Target, the tRNA threonylcarbamoyladenosine biosynthesis protein TsaE from Eubacteriales (possibly one domain of it): MIGNNIGRNAKPDDVICLVGDLGVGKTIITKGIAEALRINENITSPTFTIVNEYEGVNLNLYHFDTYRIVDENEMWEIGFEEYLYKKGICVIEWADTIKNLIPKNSIWIYIEKDLSKGEEYRKITIEN

Starting nanobody: EVQLVESGGGLVQAGGSLRLSCVASGITLEGYKLAWYRQPPGNERDWVATIFDSRTSYADSVKGRFTVSRDNAKNTLYLQMNSLEPEDTATYYCWDYGRQIWGQGTLVTVSS

The site on TsaE is mostly loop, comprising Asp21, Leu22, Tyr67 to Asp71 and Trp94, with Glu74 and Thr97 in helices. The nanobody's CDR1 meets Leu22 and Tyr67, CDR2 lies along Tyr67 to Glu74, and CDR3 reaches Asp21, Leu22 and Thr97. Numbering is sequential along each chain and follows no antibody scheme.

All structures and binding changes here are computed, and none is confirmed by measurement. Each variant is made from, and compared with, the baseline, meaning the best design so far.

## Variant 1

Consider R55M/S57E in CDR2, which is predicted to worsen binding greatly. No reliable pose emerges. Methionine cannot keep the salt bridge from binder Arg55 to target Glu74, and Glu57 brings negative charge toward target Asp71. Either could be responsible.

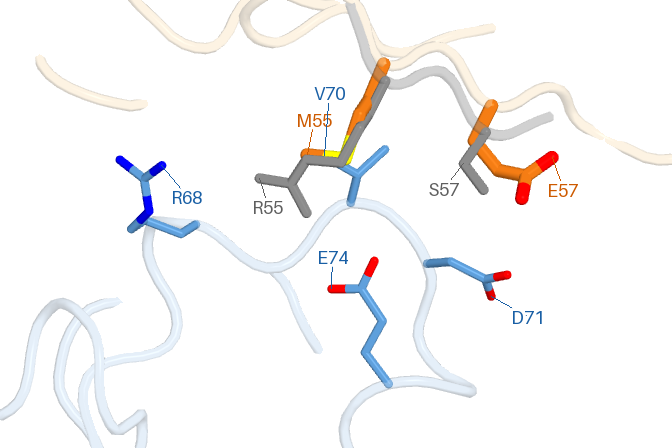
R55M/S57E near target Arg68, Val70, Asp71 and Glu74, with old side chains gray, new ones orange and target residues blue. These views use one predicted model apiece and draw its polar contacts as dashes; the discussion ignores those that don't recur across predictions.

## Variant 2

The S57N variant's predicted affinity is about the same as the baseline's. Asparagine still rests against target Val70 and Asp71 and adds a hydrogen bond to the Val70 backbone. Binder Thr50 loses contact with Val70, perhaps offsetting that gain.

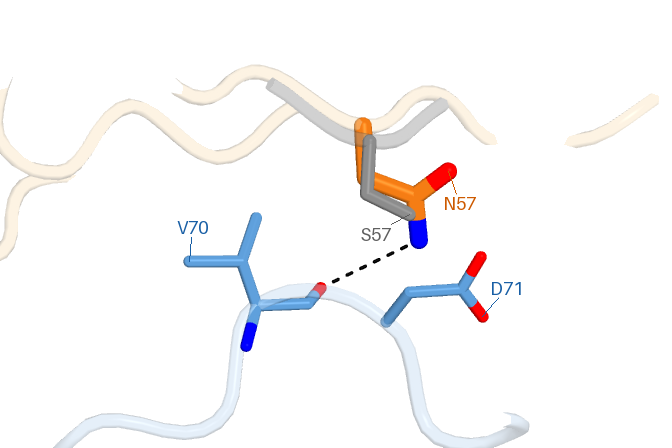
S57N beside target Val70 and Asp71.

## Variant 3

Per the model, Q100K in CDR3 probably lowers affinity. The glutamine lies against target Gly20 and Asp21, whereas lysine leaves Asp21 for Trp94 and a salt bridge with Asp96. The new charge pair apparently does not repay the move.

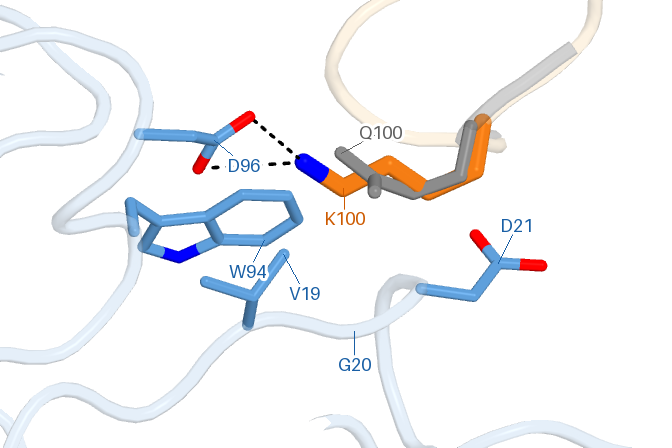
Q100K among target Gly20, Asp21, Trp94 and Asp96.

## Variant 4

T56W makes essentially no difference to computed binding. Tryptophan, like threonine, only grazes target Val70, suggesting that this CDR2 position is peripheral. Binder Gln100 also loses its contact with target Asp21.

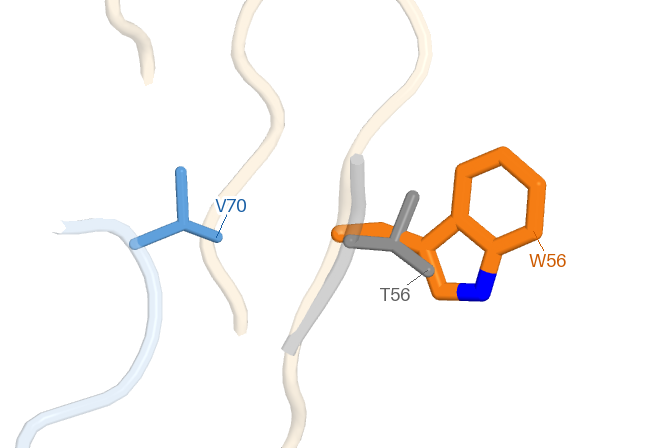
T56W near target Val70.

## Variant 5

With S57Y in place, the target is predicted to be engaged far worse than by the baseline. The complex cannot be modelled with confidence. A rigid aromatic ring may not fit where serine sits against target Val70 and Asp71.

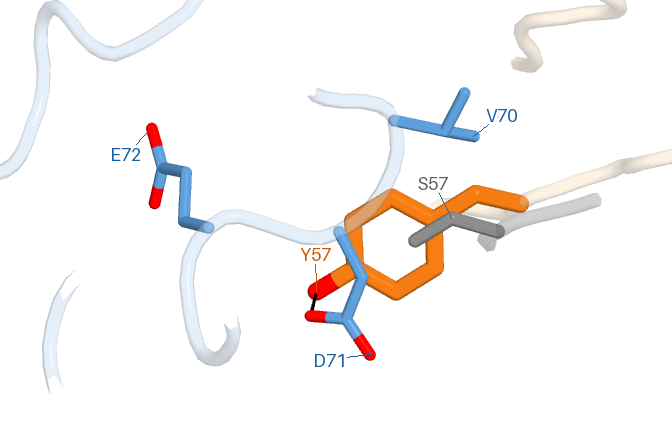
S57Y near target Val70, Asp71 and Glu72.

## Variant 6

Consider R55Y/T56Q/R99K, which sharply worsens predicted binding. The pose is uncertain. Binder positions 56 and 99 hardly reach the target, so the main suspect is the loss of Arg55, which bonds to target Glu74 and the Arg68 backbone.

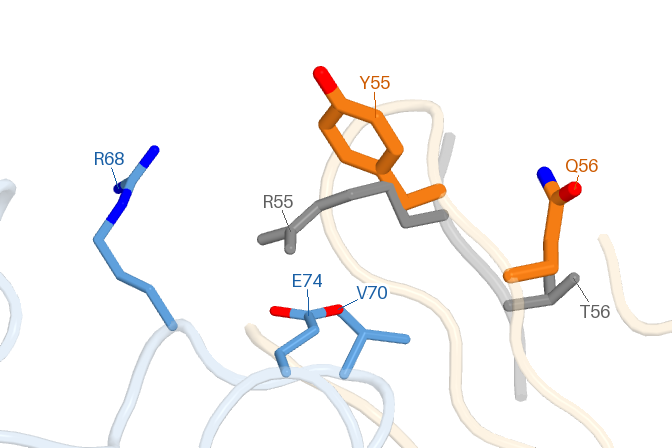
R55Y/T56Q near target Arg68, Val70 and Glu74.

## Variant 7

Seemingly, the G31E/S57I/Q100T variant's modelled affinity is lower than the baseline's. It adds charge in CDR1 near target Tyr67 and places branched side chains by target Val70 and Asp21. Without a dependable pose, the cause remains unclear.

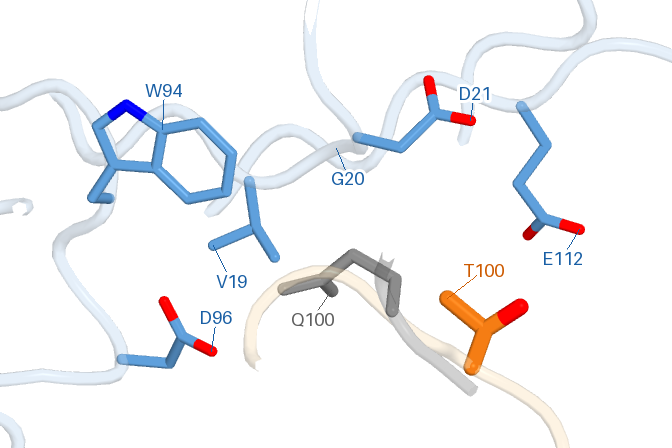
Q100T, laid onto the earlier design's pose, near target Gly20, Asp21 and Trp94.

## Variant 8

Per the model, Y32F/S57K/Q100S probably boosts affinity. Binder Phe32 keeps the tyrosine's contact with target Leu22. Lys57 still lies against target Val70 and Asp71 but now forms a salt bridge with the latter. Ser100 trades glutamine's packing for a hydrogen bond to target Asp21, and the unchanged binder Asp53 gains a salt bridge to target Arg68.

Better polar pairing is a plausible explanation, though no substitution is isolated. All three are carried into the new baseline.

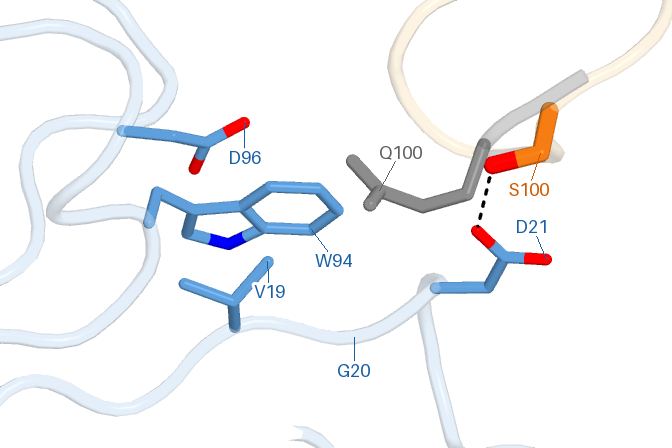
Q100S near target Gly20, Asp21, Trp94 and Asp96.

## Variant 9

T50E/G98D/R99L makes predicted binding much weaker. No convincing complex is found. Glu50 introduces charge beside the nonpolar target Val70, and Asp98 replaces a glycine whose backbone bonds to target Leu22. Both acids may be poorly accommodated.

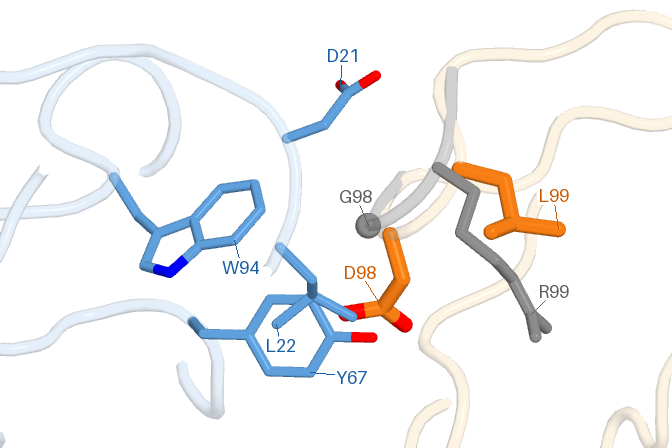
G98D/R99L, laid onto the earlier design's pose, near target Asp21, Leu22, Tyr67 and Trp94.

## Variant 10

With R55K/G98A in place, the target is expected to be engaged better than by the baseline. Binder Lys55 preserves arginine's Val70 contact, its hydrogen bond to the Arg68 backbone and its salt bridge to Glu74 on the target. It also packs against Glu74 and avoids the close approach of like charges at Arg68.

Binder Ala98 retains the backbone bond to target Leu22 while its methyl group reaches Tyr67. Either change could help, and both join the baseline.

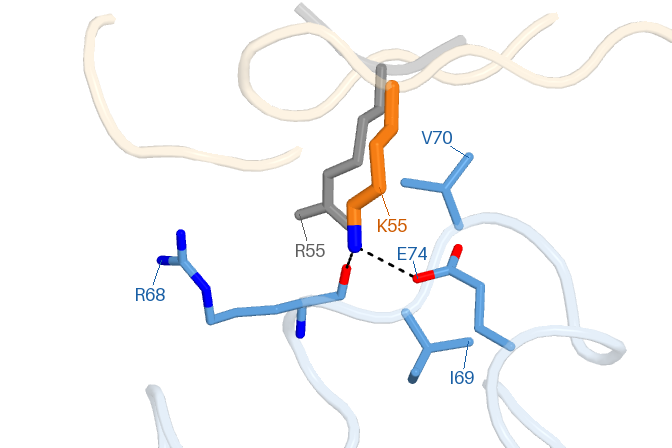
R55K among target Arg68, Ile69, Val70 and Glu74.

## Variant 11

Consider Y97H, which tends to leave computed binding alone. In the baseline, this CDR3 tyrosine only brushes target Asp21, Tyr67 and Trp94. Histidine sits against both aromatic residues and hydrogen-bonds to target Asp96, yet these contacts bring no evident benefit, and tyrosine stays.

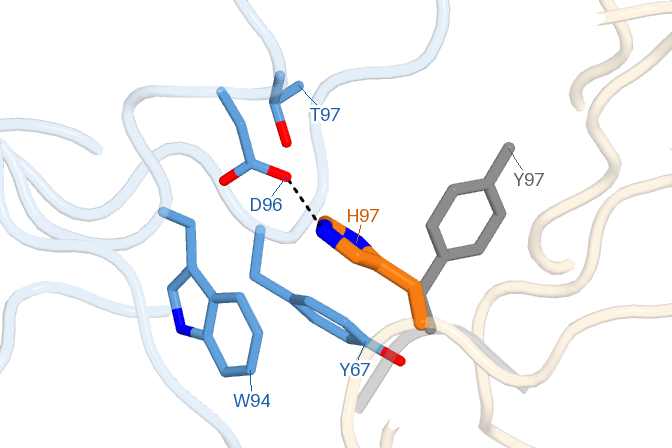
Y97H near target Tyr67, Trp94, Asp96 and Thr97.

## Variant 12

The F52E/A98K variant's predicted affinity is far below the baseline's. Its placement on the target is unresolved. Both substitutions put charge where a nonpolar binder side chain meets target Tyr67, which may be costly.

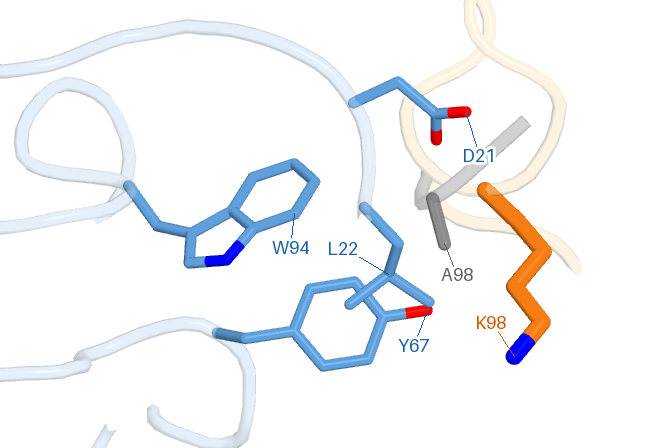
A98K near target Asp21, Leu22, Tyr67 and Trp94.

## Variant 13

Per the model, T50M/F52Y probably lowers affinity greatly. Binder Met50 keeps the contact with target Val70, and Tyr52 adds Val70 to its contacts with Tyr67 and Arg68. Elsewhere, the nanobody gains packing on target Asp96 and Thr97.

However, binder Phe32 leaves target Leu22, Asp53 loses its salt bridge to target Arg68, and Lys55 no longer packs against target Glu74. The larger side chains may shift the nanobody away from more useful contacts.

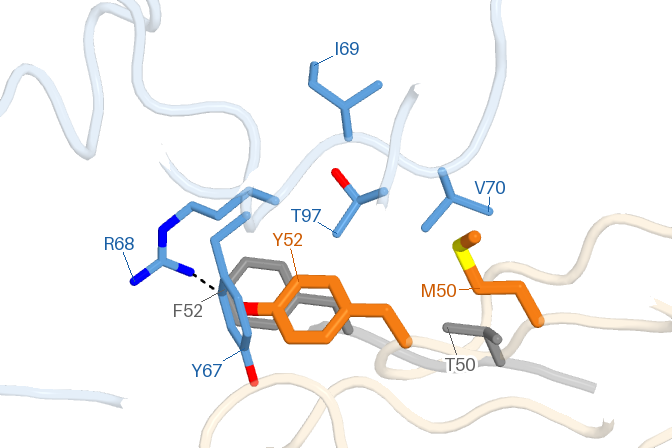
T50M/F52Y near target Tyr67, Arg68, Val70 and Thr97.

## Variant 14

K55N/Y97F/R99Y makes modelled binding far weaker. No trustworthy pose results. The two CDR3 positions contact the target only lightly, which points tentatively to Asn55, a short, neutral residue unable to form a salt bridge with target Glu74.

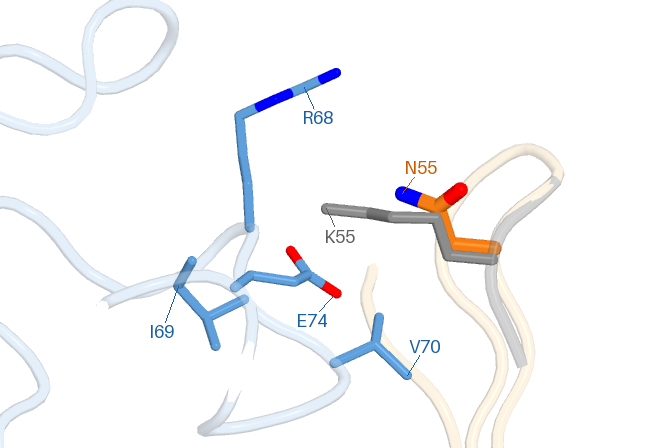
K55N near target Arg68, Val70 and Glu74.

## Variant 15

With K33R/A98L in place, predicted engagement is much poorer than the baseline's. The binding mode is undetermined. Binder Lys33 hydrogen-bonds to the backbone of target Tyr67 and Ile69, a geometry that arginine may not reproduce. Leu98 may also crowd Tyr67.

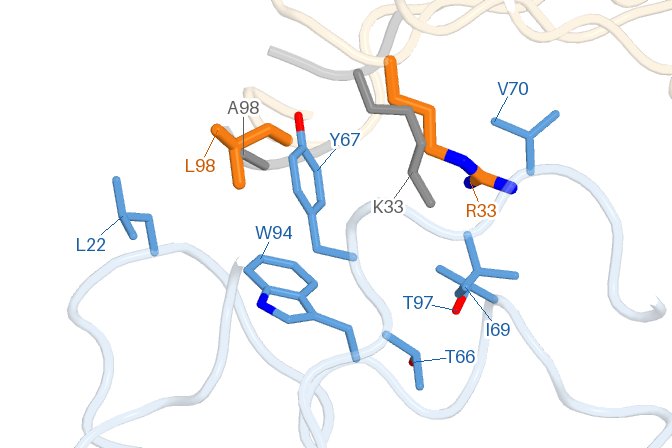
K33R/A98L near target Leu22, Tyr67, Ile69 and Trp94.

## Variant 16

Consider F32Y/K55R/K57S, which restores three starting residues and is predicted to worsen binding greatly. Binder Tyr32 loses target Leu22, and Arg55 again brings positive charge close to target Arg68. Ser57 bonds to the target Val70 backbone but gives up the Asp71 salt bridge.

Added packing on target Val70 and Thr97 apparently does not compensate. The result supports Phe32, Lys55 and Lys57 as a group.

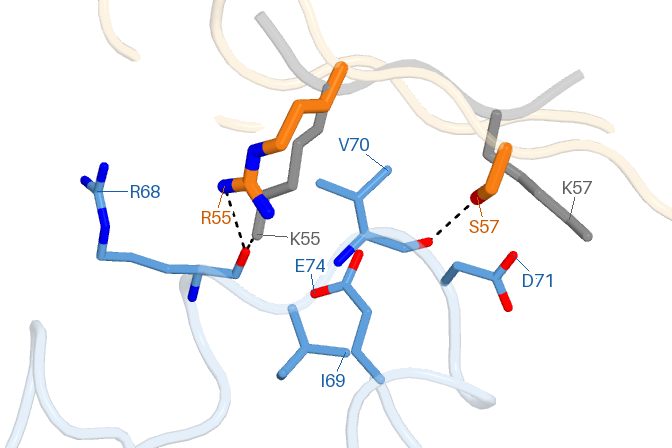
K55R/K57S near target Arg68, Val70, Asp71 and Glu74.

## Variant 17

Seemingly, the F32R/D53G/A98L variant's computed affinity is much lower than the baseline's. No credible pose is obtained. It puts charge beside target Leu22, removes the partner of target Arg68 and adds bulk near Tyr67, and these effects cannot be separated.

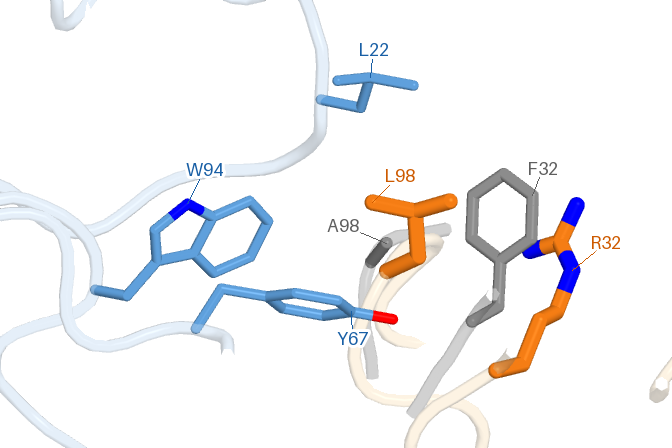
F32R/A98L near target Leu22, Tyr67 and Trp94.

## Variant 18

Per the model, F52I probably raises affinity. Isoleucine lies against target Tyr67 and Arg68 as phenylalanine does, while binder Thr50 loses contact with target Val70. The contacts do not explain the gain, although a smaller nonpolar side chain may fit more comfortably. Ile52 enters the baseline.

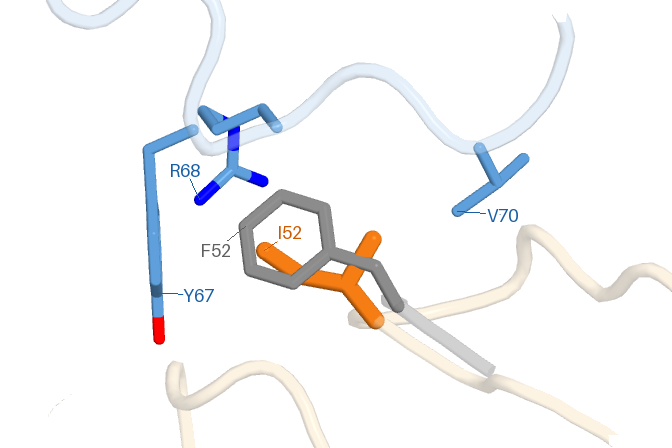
F52I beside target Tyr67, Arg68 and Val70.

## Variant 19

I52H/K57I/A98V makes predicted binding much weaker. The model cannot place the nanobody reliably. Ile57 forfeits the salt bridge to target Asp71, while the polar His52 and branched Val98 both alter the surface facing target Tyr67. Any of them could contribute.

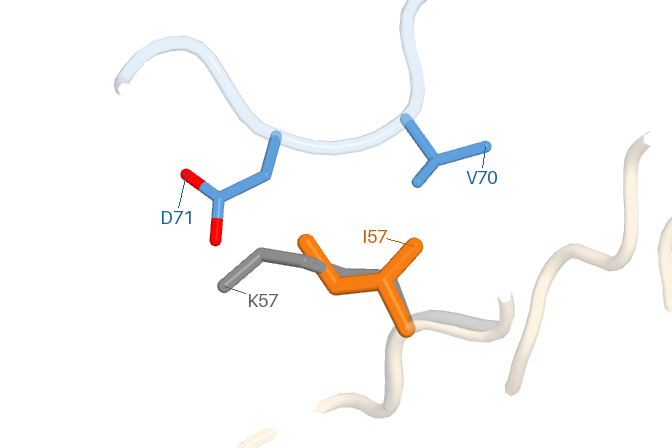
K57I, laid onto the earlier design's pose, near target Val70 and Asp71.

## Final design and target preferences

The best design is variant 18, which carries Y32F/F52I/R55K/S57K/G98A/Q100S. It is predicted to bind far better than the starting nanobody, and its interface is modelled with confidence.

Final sequence: EVQLVESGGGLVQAGGSLRLSCVASGITLEGFKLAWYRQPPGNERDWVATIIDSKTKYADSVKGRFTVSRDNAKNTLYLQMNSLEPEDTATYYCWDYARSIWGQGTLVTVSS

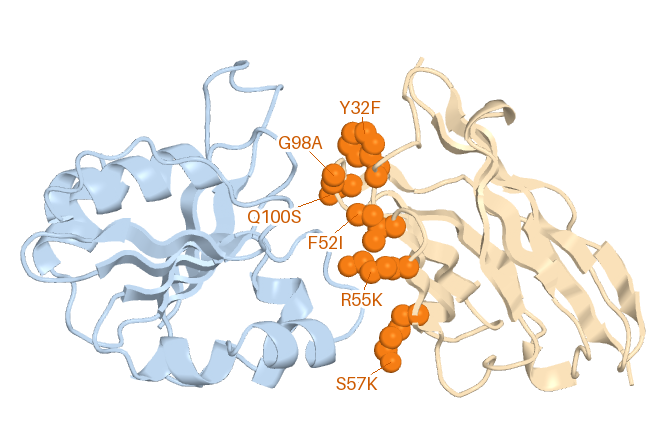
The final complex, with the target pale blue, the binder pale orange and side chains that differ from the start as orange spheres.

The predictions favor a CDR2 that complements the target's charges, with binder Lys55 at Glu74, Lys57 at Asp71 and Asp53 at Arg68. Around target Tyr67 they favor compact nonpolar side chains, namely binder Ile52 and Ala98. Backbone hydrogen bonds, from binder Lys33 to target Tyr67 and Ile69 and from Ala98 to Leu22, appear worth preserving. Binder Phe32 against target Leu22 and Ser100 bonded to Asp21 complete the interface. Of the adopted substitutions, only F52I is supported in isolation.

Tyrosine at binder position 57 and lysine at 100 are each disfavored alone. Evidence from combined substitutions also argues against removing the positive charge at 55, placing charged or polar residues at 50 or 52, or exceeding alanine's size at 98. Tryptophan at 56 and histidine at 97 appear tolerated but offer no predicted gain.